Q: The target is a type II toxin-antitoxin system YhaV family toxin.

Target sequence: MTTPPALRPEHFTRAETAEFHRLMTHLVATCRAVADEYPDGWRAPSPERPVDFGASMTLIADLSRTLGHTRRRIRRIGDGARYRLHTGGPTPGRRR

Starting binder: ARRDRELGLTPRERRHRQRRLRLFRGLVSSQIDFDPELFSPEFAGEFVREFAAIRAEIDAALA

A model of the two together, with the target as the first chain:
Amino acid sequence: MTTPPALRPEHFTRAETAEFHRLMTHLVATCRAVADEYPDGWRAPSPERPVDFGASMTLIADLSRTLGHTRRRIRRIGDGARYRLHTGGPTPGRRR
Amino acid sequence: ARRDRELGLTPRERRHRQRRLRLFRGLVSSQIDFDPELFSPEFAGEFVREFAAIRAEIDAALA
């Protein structure tokens, strides 16, 4: 086998597509939450909303961890589809 | 930058803010090494718009 065929949407099960949707929604929500909280430094500070550089580093660390987990899960879904294509495995509708 | 002056940050505080914003931008920019249309073509447009909006907010904060 020299070059695997390109992946297409029909190469994924419904469960894999639903999981991808869920993971991407979570990823966007996480990034949005950090953007809404962390960029307080782009708004004028006030006694009620001081700039907190320590808290912003905690948010960045949490984001990095979430992105890593999310990327690994998405990568495993793609790897599964590529494995099925390389081995002549079942069409969409089967589970691992 | 101009945003840093608006916040009244010292040069040291400005460097810290810029560093954190660049780290955040890097994380947002490198989050996906797959094609979202591949998994969910109907949903991909929503993802692209949301990431672009977050990225633009970070870029504005860095300006």
């Amino acid at each position: 086998m020299t070059t695997p065929p390109a992946l297409r949407p029909e190469h994924f099960t419904r469960a894999e597509t639903a999981e991808f949707h869920r993971l991407m929604t979570h990823l966007v929500a996480t990034c949005r939450a950090v953007a809404d909280e962390y960029p307080d430094g782009w708004r004028a500070p006030s006694p009620e909303r001081p700039v907190d550089f320590g808290a912003s580093m905690t948010l960045i660390a949490d984001l990095s961890r979430t992105l890593g987990h999310t990327r690994r899960r998405i990568r495993r879904i793609g790897d599964g589809a590529r494995y099925r294509l390389h081995t002549g495995g079942p069409t969409p509708g089967r589970r691992r | 930058a101009r945003r840093d002056r608006e916040l009244g940050l010292t040069p040291r505080e400005r460097r810290h803010r810029q560093r954190r914003l660049r780290l955040f931008r890097g994380l947002v920019s490198s989050q996906i090494d797959f094609d979202p249309e591949l998994f969910s073509p109907e949903f991909a447009g929503e993802f692209v718009r949301e990431f672009a909006a977050i990225r633009a907010e970070i870029d504005a904060a860095l300006a």

All structures here are computed, so every effect on binding is a prediction rather than a measurement.

What does L7M/I54Q do to the binder?

A: This candidate is predicted to bind far worse than the start. Binder L7, in helix 1, originally rests against target A44 and P45, and I54, in helix 3, against target C31 and R32. The candidate cannot be placed reliably, so its contacts are unknown. Polar glutamine may suit the patch around C31 poorly, but either swap could be responsible.

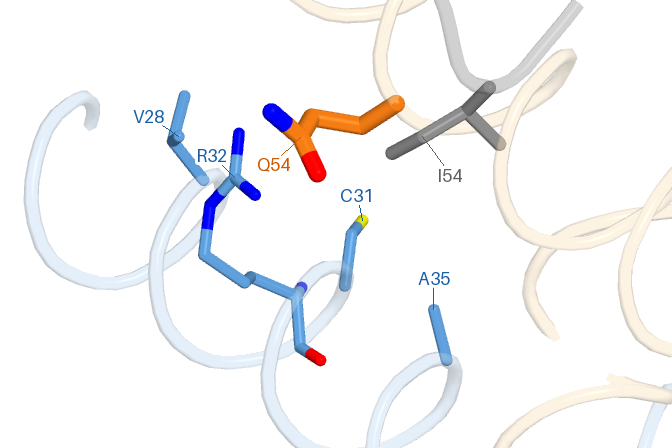
Binder swap I54Q beside target C31 and R32, with the old side chain gray, the new one orange and target residues blue. Throughout, dashed lines are the polar contacts of just the one model drawn; a bond that most other predictions lack is treated as absent in the text.

Q: What about R20N/F24H, in binder helix 2?

A: It is predicted to bind far worse. In the start, R20 hydrogen-bonds to target S56 and the backbone of F53, while F24 nestles among target V34, A35, Y38, I60 and L63. No dependable arrangement emerges afterward. Asparagine has less reach than arginine and histidine is more polar than phenylalanine, and both differences could matter.

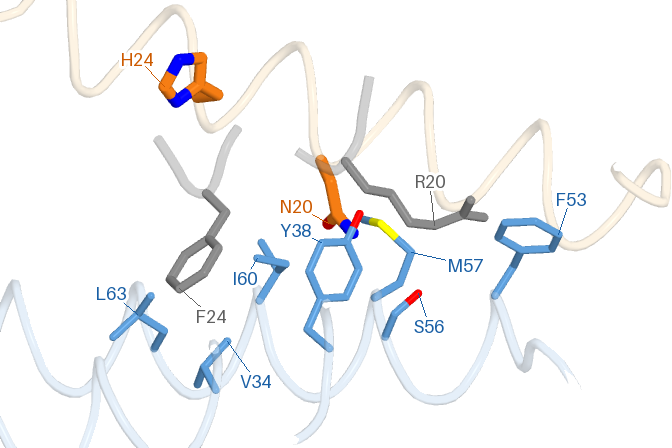
R20N/F24H laid onto the earlier pose, near target V34, Y38, F53 and S56.

Q: And F24E/S40K?

A: This pair is also predicted to bind far worse, with no trustworthy placement. Binder S40, in a loop, has no steady target partner to begin with. That points tentatively to F24E, since burying a charge among nonpolar side chains is usually costly.

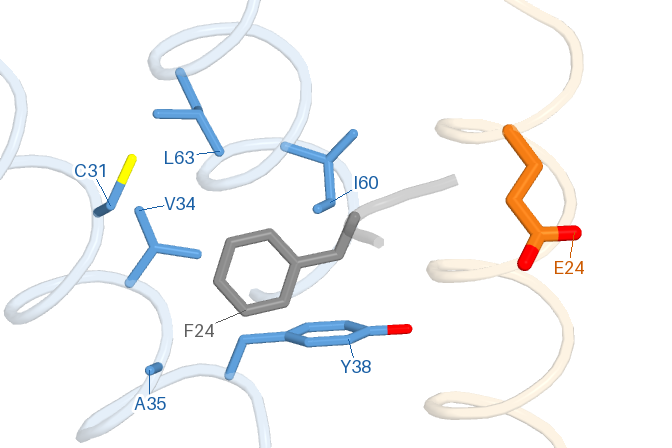
F24E laid onto the earlier pose, among target V34, Y38, I60 and L63.

Q: How does L38N fare alone?

A: Far worse binding is predicted. Binder L38, at the end of helix 2, lies against target F12. Where the asparagine would sit is unresolved, but it is close to leucine in size, so losing nonpolar contact with that ring is a plausible cause.

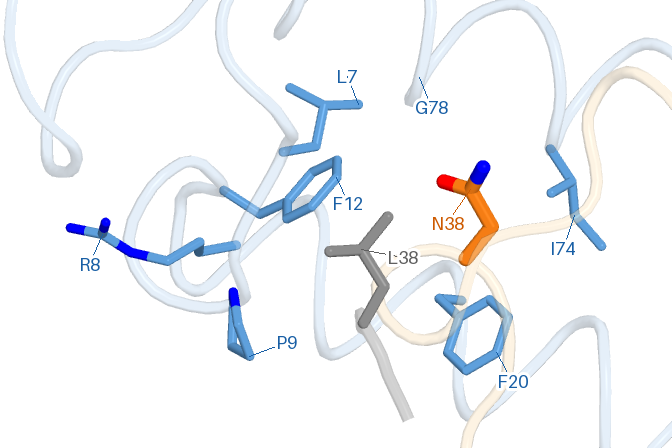
L38N laid onto the earlier pose, near target L7, P9 and F12.

Q: What happens with L38D/F51R?

A: The candidate is predicted to bind worse, and its position on the target is uncertain. Charges replace both the leucine beside target F12 and the helix 3 phenylalanine that meets target M24, L27 and V28. Neither seems suited to such oily surroundings, though the contacts don't explain why the setback is smaller than with L38N alone.

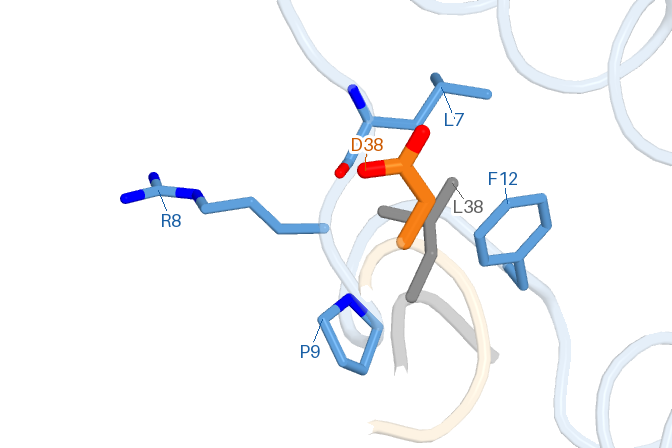
L38D with target L7, R8, P9 and F12.

Q: Where does F24M/F47G come out?

A: It is predicted to bind about as well as the start, which remains the running best. The new methionine keeps target V34 and L63 from the ring's wider set of partners. Binder F47, in helix 3, covers target M24 and V28, whereas glycine only grazes V28. Elsewhere, binder F34 trades target M24 for R71 and R75, binder D35 gains a salt bridge to target R82, and binder F39 loses target F20. Gains and losses may cancel.

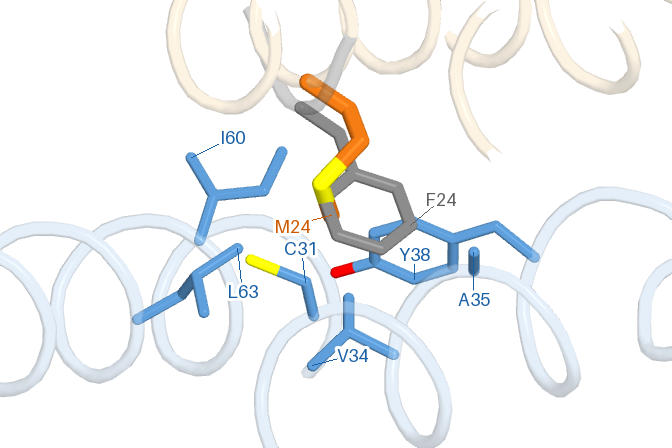
F24M among target V34, A35, Y38 and L63.

Q: What follows from L21A/F51Y?

A: The pair is predicted to bind far worse, without a reliable bound structure. Alanine shortens the helix 2 side chain that reaches target W42, and tyrosine adds a hydroxyl to the ring facing target M24, L27 and V28. Lost contact or a buried polar group could be to blame.

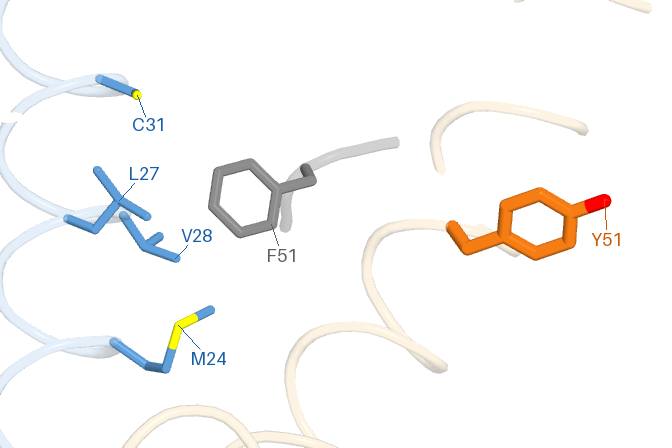
F51Y laid onto the earlier pose, facing target M24, L27, V28 and C31.

Q: And L21F/E57N?

A: Here too the candidate is predicted to bind far worse. Phenylalanine might crowd target W42, where the leucine fits, and neutral asparagine cannot keep the salt bridge from binder helix 3 to target R32. With the new geometry unsettled, both explanations remain guesses.

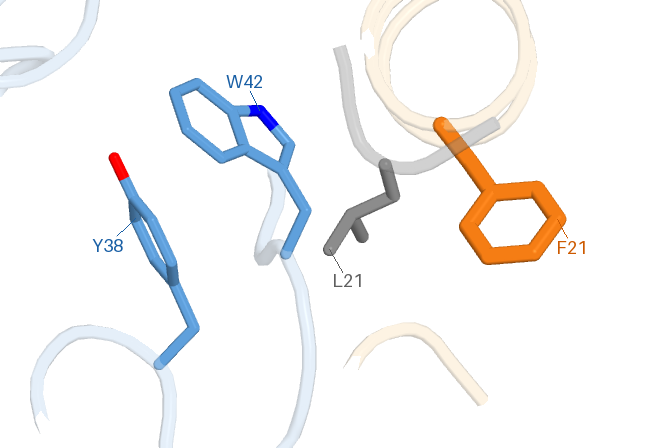
L21F beside target Y38 and W42.

Q: How about L38M/E50I?

A: It is predicted to bind far worse and finds no convincing placement. Originally binder L38 meets target F12, and E50, in helix 3, meets target V28. Both replacements are nonpolar, like those partners, so the contacts offer no clear explanation.

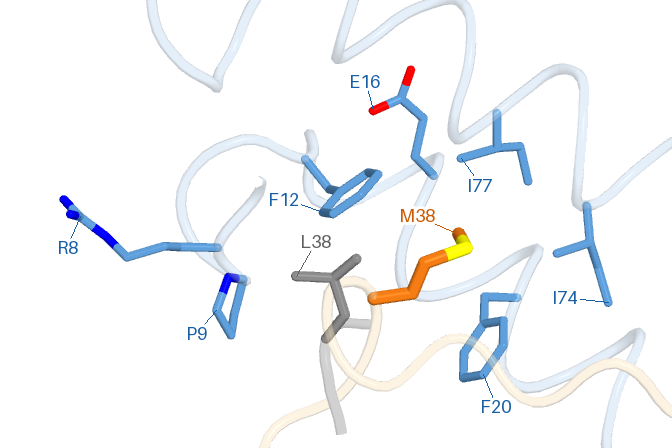
L38M laid onto the earlier pose, near target P9, F12 and F20.

Q: What does I54G do by itself?

A: With this swap the design is predicted to bind far worse. Glycine removes the side chain that lies against target C31 and R32, and it also tends to loosen helices. Either effect could contribute, and there is no dependable structure to distinguish them.

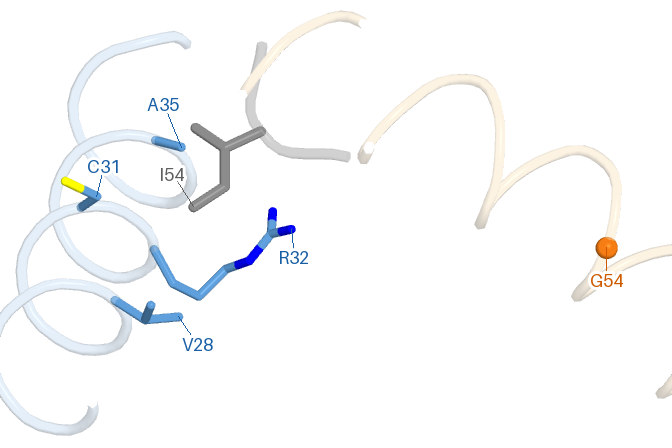
I54G laid onto the earlier pose, opposite target V28, C31, R32 and A35.

Q: What is the result for L7V/F24H?

A: Predicted binding is far worse, and the new contacts cannot be assigned. Valine shortens the binder's reach toward target A44 and P45, while histidine brings polarity to the pocket around target V34 and L63. F24H now appears in two large setbacks, which is suggestive, although it never occurs alone.

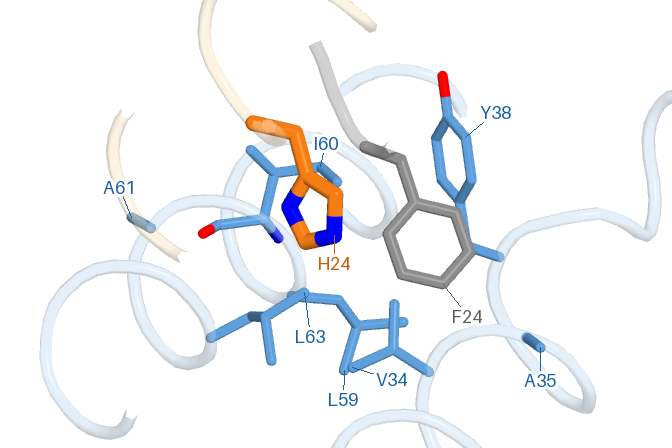
F24H laid onto the earlier pose, among target V34, Y38, I60 and L63.

Q: And F24L/E50K?

A: This candidate is predicted to bind better and becomes the running best. Leucine retains target V34, A35 and Y38, though not I60 and L63, so the pocket apparently accepts a nonpolar side chain without a ring. Lysine touches target V28, as glutamate does in the start. Binder S30 gains a hydrogen bond to target R71, binder S40 gains one to the backbone of target L7, and binder F34 moves from target M24 to R71. Neither swap can be credited separately.

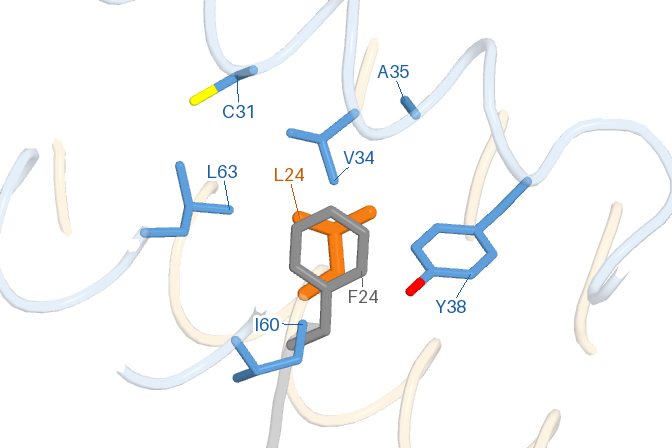
F24L among target V34, A35, Y38 and L63.

Q: With those carried forward, what does R17M/R20F do?

A: It is predicted to bind better, so both helix 2 swaps stay. In the preceding design, R17 only skims target D40, G41 and W42, whereas methionine settles against W42. Binder position 20 goes from touching target Y38, W42 and S56 to touching V34, S56, M57 and I60. Nearby, binder R12 picks up target F53, and binder H16 hydrogen-bonds to target S56. This largely nonpolar surface may prefer hydrophobic partners to a pair of arginines.

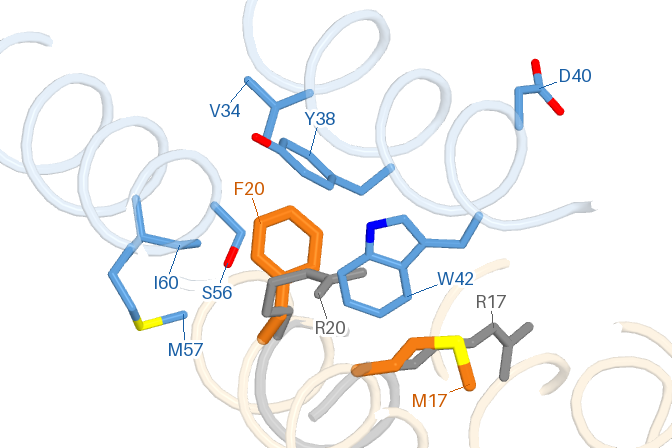
R17M/R20F with target V34, W42, S56, M57 and I60.

Q: What if that design takes F20N?

A: Then it is predicted to bind worse, and phenylalanine stays. Asparagine touches target Y38 and I60 but gives up V34, S56 and M57. Binder R12 loses target F53, and binder H16 loses target S56 and M57, although the backbone of binder M17 gains a hydrogen bond to target Y38. The ring probably both fills this site and steadies its neighbors.

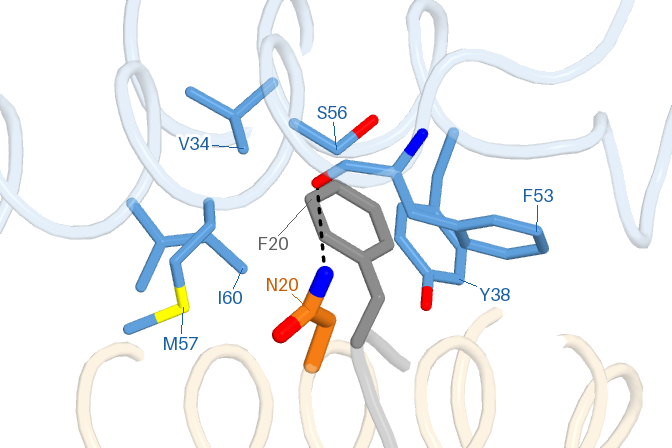
F20N near target V34, Y38, M57 and I60.

Q: How does D35L, further along helix 2, compare?

A: Better binding is predicted, and the swap joins the running best. Aspartate's salt bridge to target R82 gives way to leucine's contact with target F20 and M24. Binder Q31 and the backbone of S30 gain hydrogen bonds to target R71, and binder L38 takes over from E37 in pairing with the backbone of target L7. Covering the nonpolar patch seems worth more than the salt bridge.

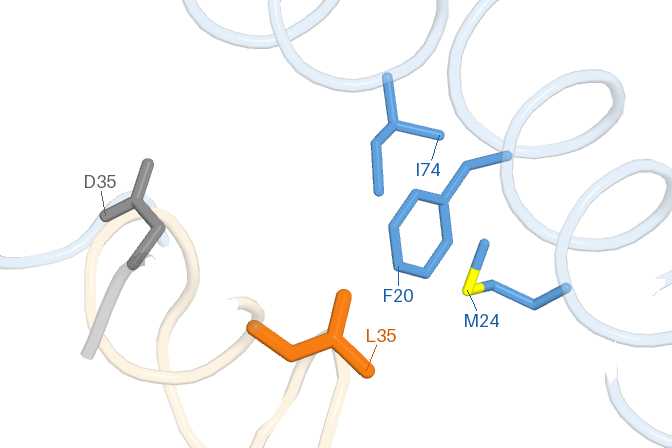
D35L beside target F20, M24 and I74, with the old binder laid onto the new pose.

Q: What comes of adding F34I/F51S?

A: The result is predicted to bind worse, so neither is kept. Binder F34, in helix 2, lies along target R71, I74 and R75, while isoleucine merely brushes the arginines. F51 spans target L27, V28 and C31, while serine scarcely reaches V28. The hydrogen bonds from binder S30 and Q31 to target R71 also vanish. Both smaller side chains may leave gaps, but their effects cannot be separated.

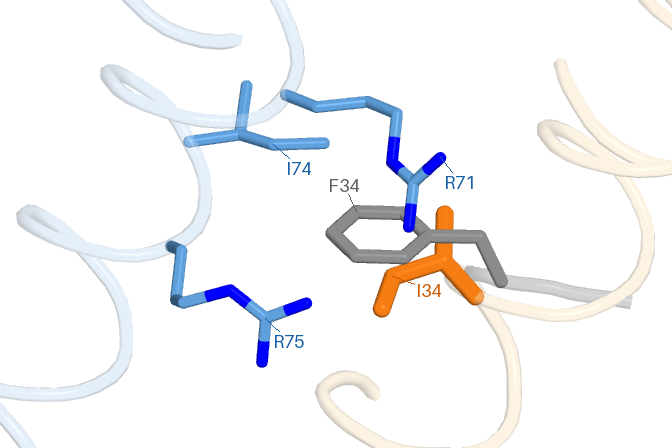
F34I against target R71, I74 and R75.

Q: And E46S, in helix 3?

A: Predicted binding is essentially unchanged, and the running best keeps E46. Glutamate makes only glancing contact with target H21, and serine has no consistent partner, which suggests a peripheral position. Binder F20 also loses contact with target W42, with little apparent cost.

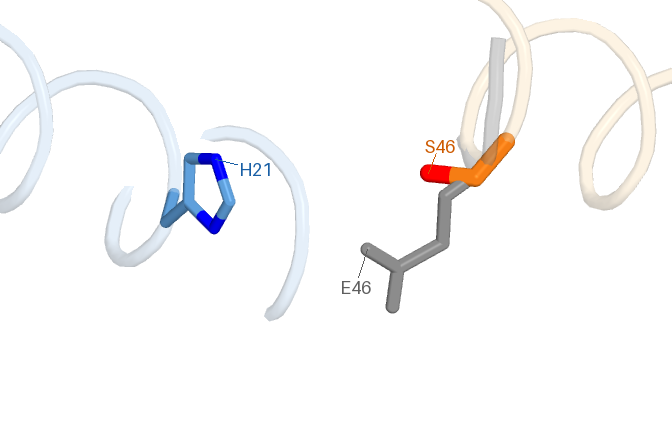
E46S near target H21.

Q: What about F39L, in the loop after helix 2?

A: It is predicted to bind worse and is dropped. Phenylalanine bridges target F12, F20 and I74, whereas leucine misses I74. Binder L38 shifts from target R75 to L7 and I74, while binder A44 and F51 lose target F20 and C31, respectively. The larger ring may help hold this region in place.

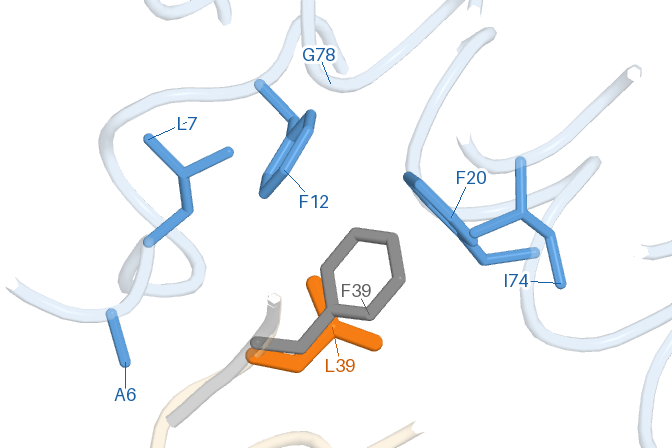
F39L among target F12, F20 and I74.

Q: Which design is best overall?

A: The one carrying R17M/R20F/F24L/D35L/E50K, which is predicted to bind far better than the start and has a confidently modeled interface.

Final binder: ARRDRELGLTPRERRHMQRFLRLLRGLVSSQIDFLPELFSPEFAGEFVRKFAAIRAEIDAALA

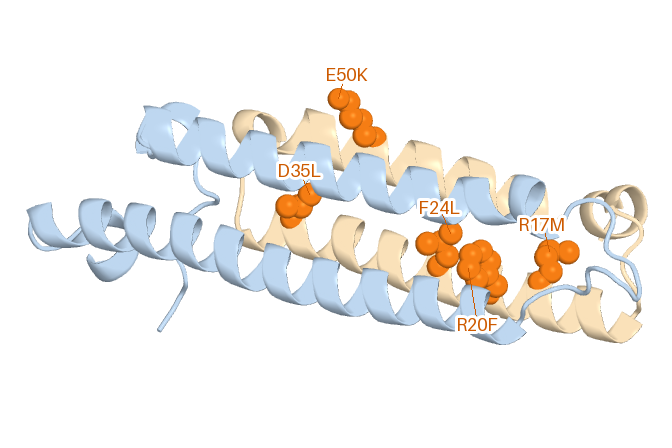
The whole final complex, with the target pale blue, the binder pale orange and side chains that differ from the start as orange spheres.

Q: What does this target want from a binder?

A: The predictions favor a long nonpolar face across binder helices 2 and 3. Single swaps support phenylalanine at binder position 20 against target V34, M57 and I60, leucine at 35 against target F20 and M24, and phenylalanine at 39 reaching target F12, F20 and I74. They also support keeping the binder's L38 and I54.

Paired swaps give less certain support for binder M17 against target W42, a nonpolar residue such as leucine at binder 24, and the binder's L21, F34 and F51. The favored model adds hydrogen bonds to target S56, R71 and the L7 backbone, plus salt bridges from binder E42 and E57 to target R8 and R32, respectively. Binder position 46 appears tolerant.

The predictions generally disfavor polar or charged side chains at the nonpolar sites, glycine at binder 54 and a smaller side chain at 39. Hydrophobicity alone seems insufficient, since each side chain also needs the size and shape to reach its partners.